Client: The target is a DNA-binding helix-turn-helix protein from Anaerococcus: MIVIADNNIRVLRAMKNVSQKELAKAVGVSQQTISTAENTSRMSLTTAKKIADYFDVKIDDIFLNKNTILNVNN

The starting design is a 74-residue minibinder: MTPRERAIARLKAAILRYAIAIHELAVDNGLSTDMADHFFAKAIDTLTPRELRHWLREARAYYERLKVEVARRN

Folding the sequences together gives this model.
């Protein structure tokens, strides 16, 4: 399991029932930028911040397994 | 999760936290975020604990230098 290579964008989109296209429009990037971000975790931290703000979460919540991180920081 | 996988995850998370801290400090001071993006990419793309420890050291050192530079400017 590659923790950083996995991200929560697909889960977050599903929870709000938004497509990649709708997310891209909301954050001001191309749909391909969202597709690349979701499938590979490759994105600028500026883009990551915009996605986090849209879902009202922190950047950490997009990339880190909360259970793993919470256990370390407990 | 294997001990190796756990070590990799912990190193990647540490680099990510530095990348986010660098990003926030740079944004708050109108400075380039390129190095934050660089360290973030290394956290995603690097596969060995040895290289990840290298990138963690680099990210930590950069963050400390950035804090000093910001303090000098303010």
């Amino acid at each position: 399991m590659i923790v950083i290579a996995d991200n929560n964008i697909r889960v977050l989109r599903a929870m709000k029932n938004v497509s990649q296209k709708e997310l891209a429009k909301a954050v001001g990037v191309s749909q391909q930028t969202i597709s690349t971000a979701e499938n590979t975790s490759r994105m600028s931290l500026t883009t990551a911040k915009k996605i986090a703000d849209y879902f009202d979460v922190k950047i950490d919540d997009i990339f880190l397994n909360k259970n793993t991180i919470l256990n370390v920081n407990n | 999760m294997t001990p190796r996988e756990r070590a990799i995850a912990r190193l990647k998370a540490a680099i990510l936290r530095y990348a986010i801290a660098i990003h926030e400090l740079a944004v708050d001071n109108g400075l380039s975020t390129d190095m934050a993006d660089h360290f973030f990419a290394k956290a995603i793309d690097t596969l060995t604990p040895r290289e990840l420890r290298h990138w963690l050291r680099e990210a930590r050192a950069y963050y400390e230098r950035l804090k000093v530079e910001v303090a000098r400017r303010n």

How does it sit?

Consultant: All structures and binding changes here are computed predictions, with nothing measured at the bench. On the binder's first helix, Arg10 meets target Val72, Lys12 meets Ile4, Leu16 lies against Ile4, Phe63 and Leu64, Ile20 against Ile59, and His23 against Leu45.

On its second helix, Phe40 covers target Met43, Leu45 and Phe63, and Ile44 touches Ile4. Binder Asp37 rests on target Ser44 and hydrogen-bonds to the Leu45 backbone, while binder Asp45 forms a salt bridge with target Arg42. This design is our first reference.

Client: What does the first step, Lys12Arg + Ala36Gln, do?

Consultant: It gives a large predicted loss. Lys12 lies on target Ile4 and Ala36 grazes target Leu45, but the variant has no reliable placement. Neither mutation can be blamed alone.

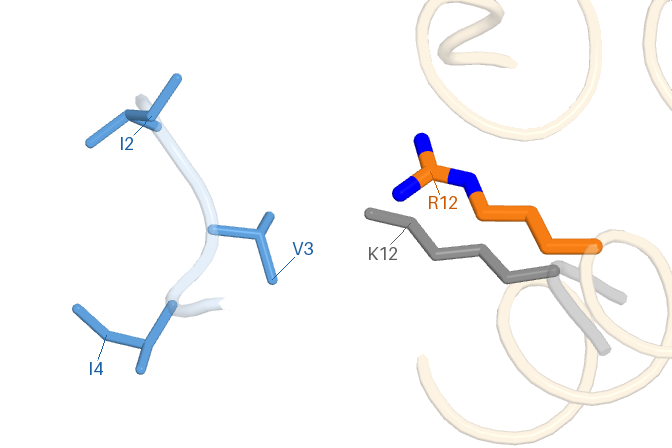
Lys12Arg near target Ile2, Val3 and Ile4, with the old side chain gray, the new one orange and target residues blue. In every panel, a dashed line is a polar contact in that particular model; the text goes by what most predictions agree on, which may be fewer bonds.

Client: And Glu24Arg, on the first helix?

Consultant: That is a much poorer predicted binder. Glu24 has no stable target contact, so its contacts don't explain why the docking becomes uncertain.

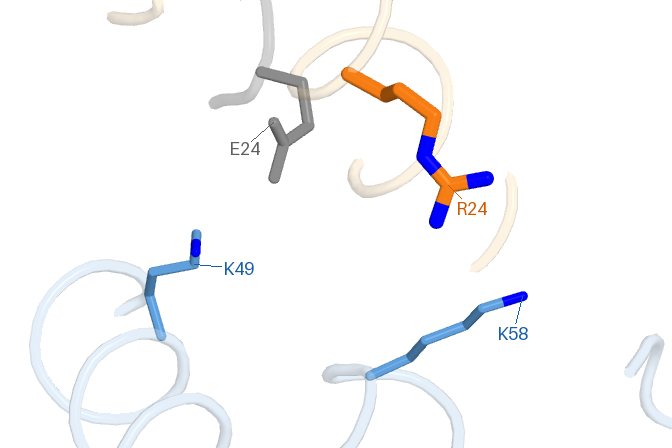
Glu24Arg with target Lys49 and Lys58.

Client: What about Asp37Met?

Consultant: The predicted loss is large, with no dependable pose. Methionine cannot reproduce aspartate's hydrogen bond to the target Leu45 backbone, which probably helps anchor the second helix.

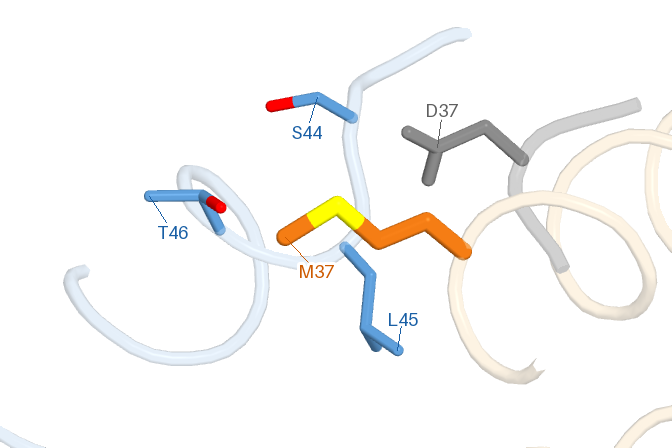
Asp37Met beside target Ser44, Leu45 and Thr46.

Client: How does Ala36Val fare?

Consultant: It makes a far poorer predicted binder that cannot be placed with confidence. Ala36 only brushes target Leu45, and there may be no room for more, which would also fit the earlier glutamine result.

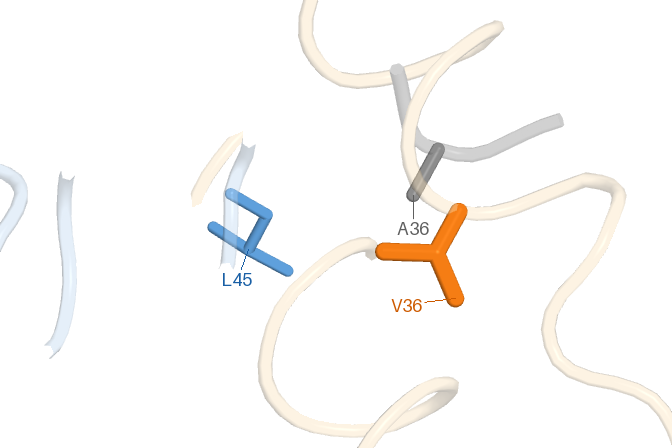
Ala36Val beside target Leu45.

Client: Arg17Tyr + His23Thr?

Consultant: A predicted loss. On the first helix, Tyr17 gives up arginine's faint contact with target Asn73, while Thr23 still touches target Leu45. The binder shifts, bringing its Ile44 against target Arg42. The two mutations' effects can't be separated.

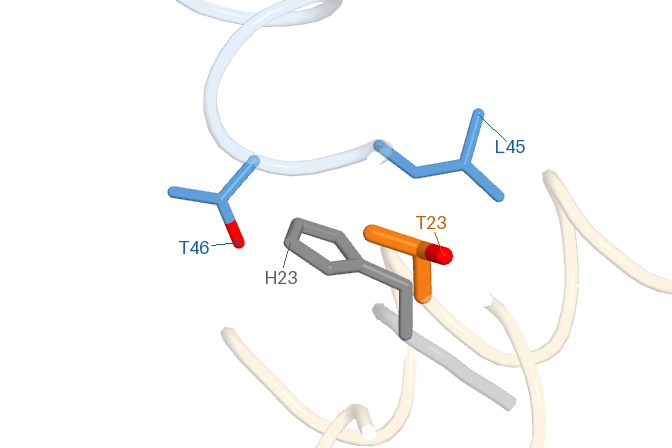
His23Thr with target Leu45 and Thr46.

Client: What happens with Arg17Met + Asp45Glu?

Consultant: Predicted binding falls sharply, and no convincing pose remains. Glutamate keeps the charge, but its extra length may spoil the salt bridge to target Arg42. Replacing Arg17, which skims target Asn73, could also matter.

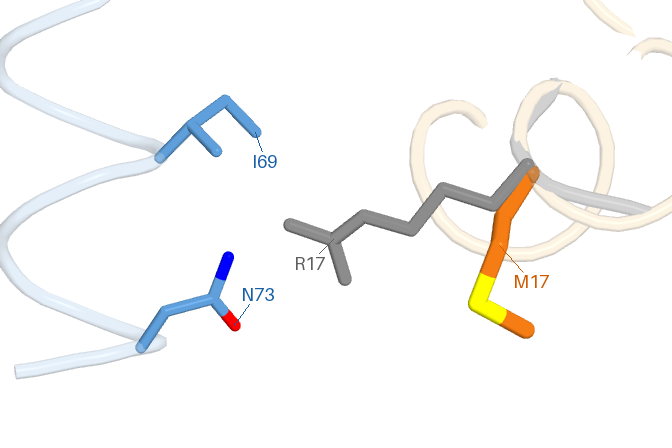
Arg17Met laid onto the reference pose, near target Ile69 and Asn73.

Client: And Leu47Arg, in a loop?

Consultant: It is a better predicted binder and becomes the reference. Neither side chain holds a target contact, so the contacts leave the gain unexplained.

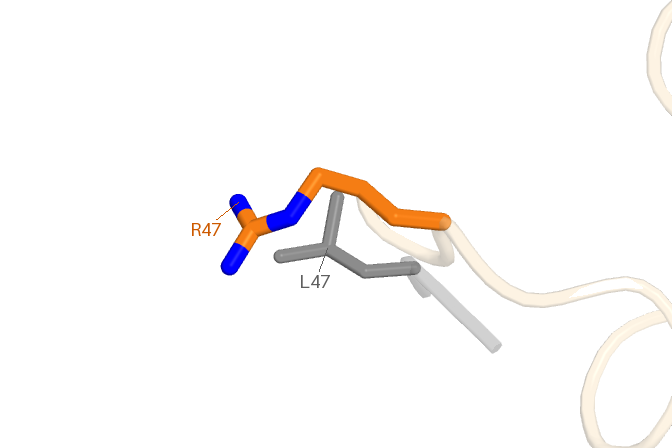
Leu47Arg, with no target residue close enough to draw.

Client: What does Ile44Gln do?

Consultant: It brings a large predicted loss. In this reference Ile44 rests on target Ser41, whereas the variant has no clear docking. A flexible, polar amide may substitute badly for a branched hydrophobic group.

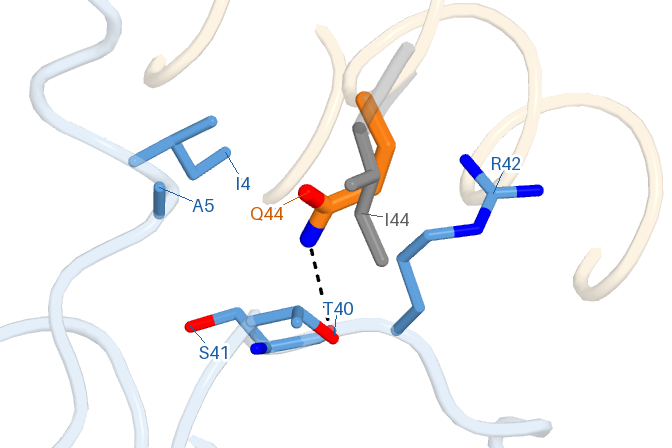
Ile44Gln with target Ile4, Ser41 and Arg42.

Client: Lys12Arg + Leu16Ser?

Consultant: A much poorer predicted binder, with no trustworthy pose. In the reference, Lys12 grazes target Ile4 and Leu16 lies on target Leu64. Serine may offer too little nonpolar surface, but Lys12Arg has now appeared in two losses and could contribute.

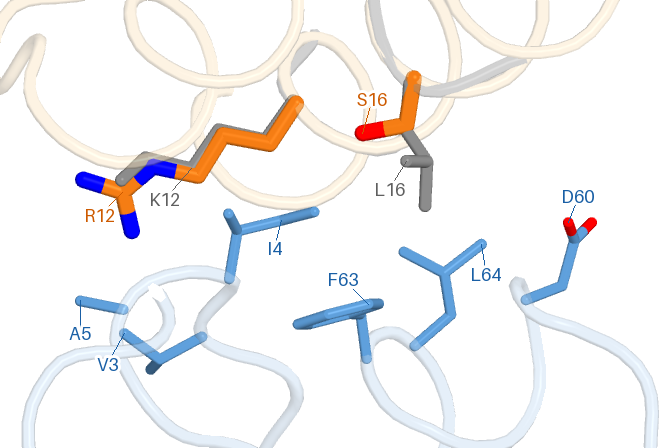
Leu16Ser and Lys12Arg laid onto the reference pose, near target Ile4, Phe63 and Leu64.

Client: How about Ile20Asn?

Consultant: This step is a heavy predicted loss. Ile20 sits against target Ile59, and with asparagine the placement becomes unreliable. That hydrophobic patch probably needs a nonpolar partner.

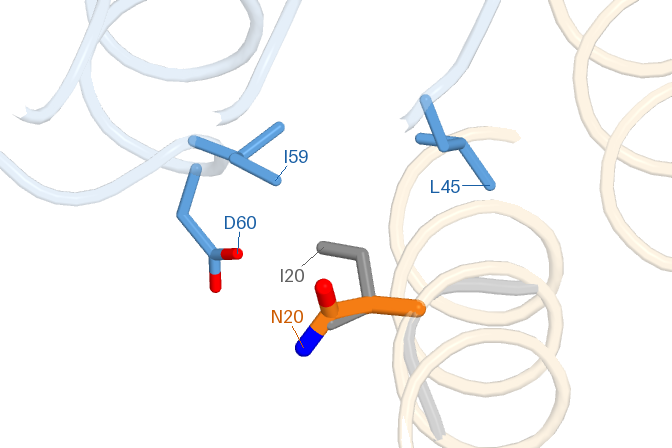
Ile20Asn laid onto the reference pose, near target Leu45, Ile59 and Asp60.

Client: And Ala13Leu, on the first helix?

Consultant: It is a far poorer predicted binder. Leucine keeps alanine's contact with target Leu64 and adds Val72, so the contacts alone don't account for the loss.

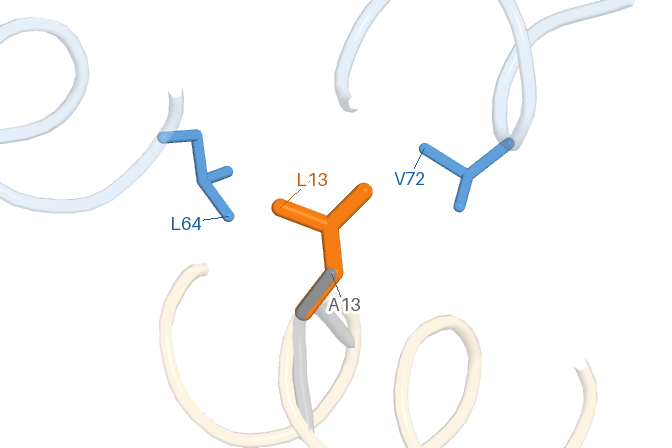
Ala13Leu near target Leu64 and Val72, with the old binder laid onto the new pose.

Client: What about His23Phe?

Consultant: A predicted gain, carried forward into the reference. Histidine touches target Leu45 and Thr46; phenylalanine keeps both and reaches Lys49 and Ile59. Its larger, nonpolar ring plausibly covers this patch better, even though binder Arg17 loses a salt bridge to target Asp60.

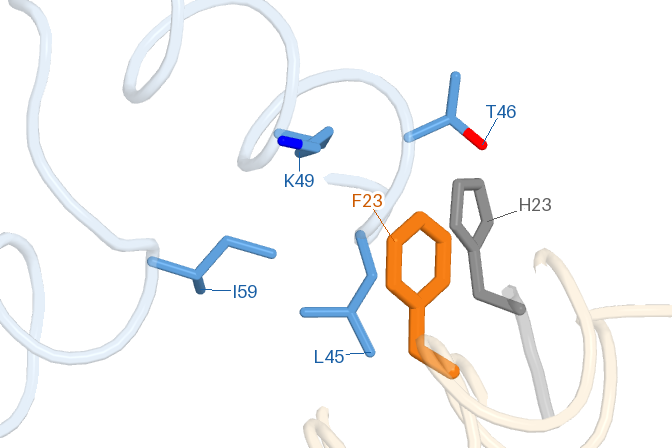
His23Phe with target Leu45, Thr46, Lys49 and Ile59.

Client: Met1His + Ala9Ile?

Consultant: Predicted binding is about the same, so the reference stays. Binder position 1 has no lasting contact either way. On the first helix, Ile9 reaches target Ile2 and Val72, which alanine does not, without evident benefit.

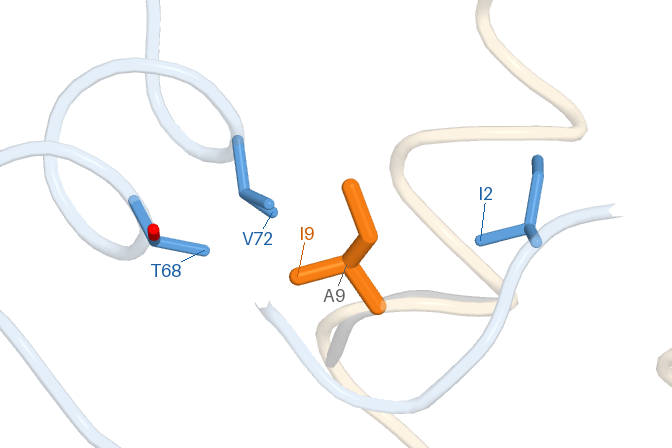
Ala9Ile near target Ile2, Thr68 and Val72, with the old binder laid onto the new pose.

Client: What does Glu24Arg do on this reference?

Consultant: It makes little predicted difference and isn't kept. Glu24 now sits near the similarly charged target Asp60, and arginine forms a salt bridge there, yet nothing is gained overall. Given its earlier large loss, this mutation's effect seems to depend on the surrounding design.

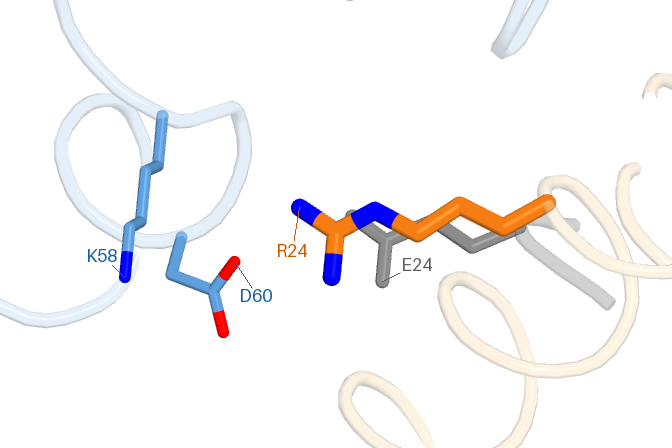
Glu24Arg with target Lys58 and Asp60.

Client: And Leu16Trp?

Consultant: That yields a large predicted loss. Position 16 trades target Leu64 for Phe63 and the binder moves, its Phe40 leaving target Met43 and its Ile44 settling on target Arg42. The bulky indole probably forces the rearrangement.

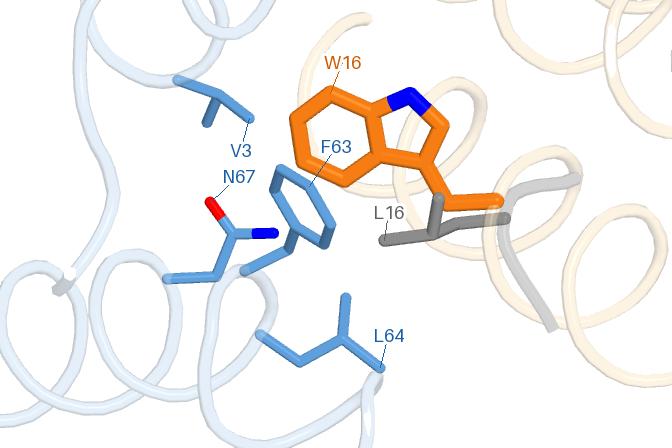
Leu16Trp with target Phe63 and Leu64.

Client: How does Leu16Thr + Ile44Val fare?

Consultant: It is a better predicted binder and the new reference. Thr16 keeps the contact with target Leu64. Val44 sits against target Ser41, where isoleucine in the preceding reference only skims Thr40, Ser41 and Arg42. Binder Phe40 loses target Met43. Compact, branched side chains may seat the helices better, but the credit belongs to the pair.

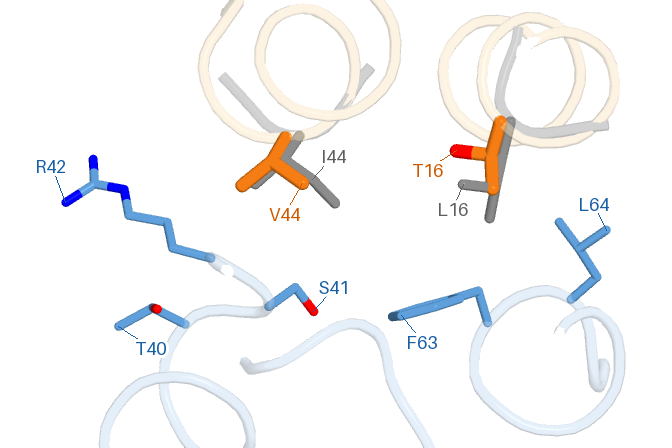
Ile44Val and Leu16Thr with target Ser41, Arg42, Phe63 and Leu64.

Client: Val44Ala?

Consultant: The predicted loss is large. Valine's contact with target Ser41 disappears and nothing replaces it, suggesting that alanine is too short.

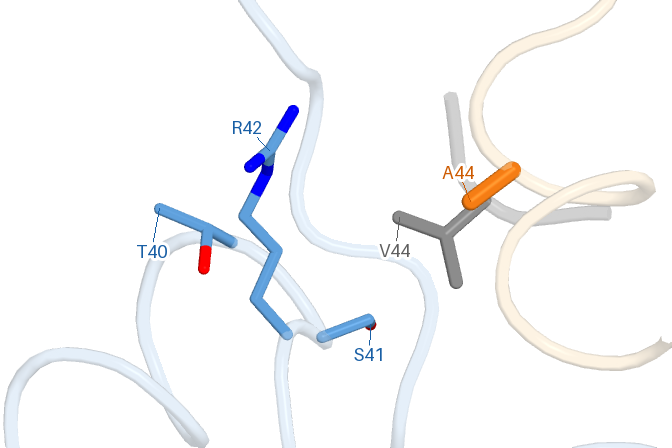
Val44Ala with target Thr40, Ser41 and Arg42.

Client: And Ala13Gln?

Consultant: Predicted binding is essentially unchanged, and the reference stands. Alanine now just brushes target Leu64, whereas glutamine hydrogen-bonds to target Thr68, and binder Met1 picks up target Ile2. The new bond may merely replace one to water.

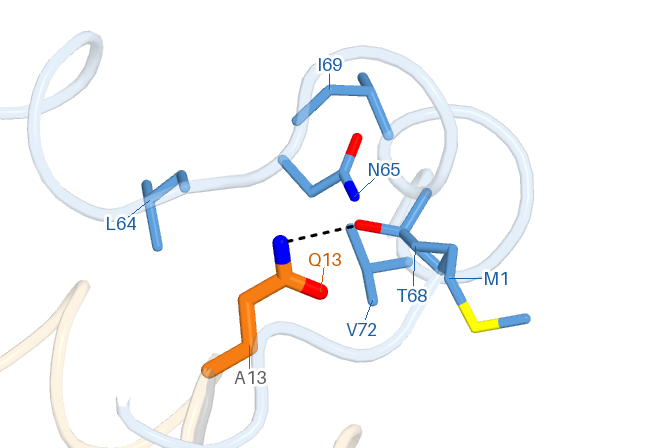
Ala13Gln near target Leu64 and Thr68, with the old binder laid onto the new pose.

Client: Which design comes out best?

Consultant: The one carrying Leu16Thr + His23Phe + Ile44Val + Leu47Arg, a far better predicted binder than the start, with a confidently modelled interface: MTPRERAIARLKAAITRYAIAIFELAVDNGLSTDMADHFFAKAVDTRTPRELRHWLREARAYYERLKVEVARRN

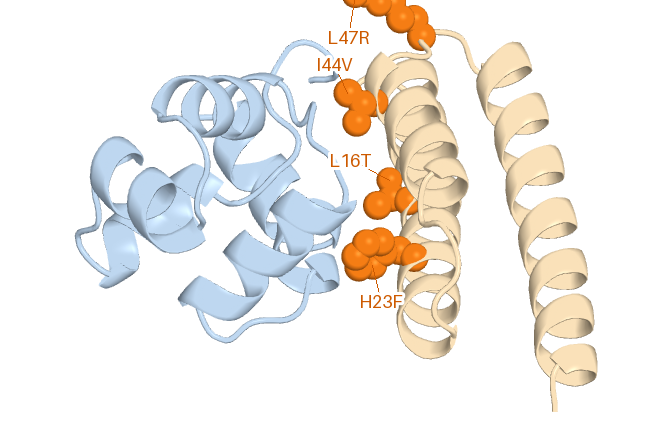
The final complex, target pale blue and binder pale orange, with side chains that differ from the start as orange spheres.

Client: So what does this target want from a binder?

Consultant: The predictions favor a hydrophobic center, with binder Ile20 on target Ile59, binder Phe23 across target Leu45, Thr46, Lys49 and Ile59, and binder Phe40 on target Leu45 and Phe63. Beside it they favor compact, branched side chains, Thr16 on target Leu64 and Val44 on target Ser41. They also support keeping binder Asp37 for its backbone hydrogen bond, probably Asp45 for its salt bridge to target Arg42, and Arg47 for reasons that remain unclear.

In the binder, they argue against tryptophan at 16, leucine at 13, anything bulkier than alanine at 36, polar amides at 20 or 44, and alanine at 44. Extra contacts from positions 9, 13 and 24 bring no predicted gain.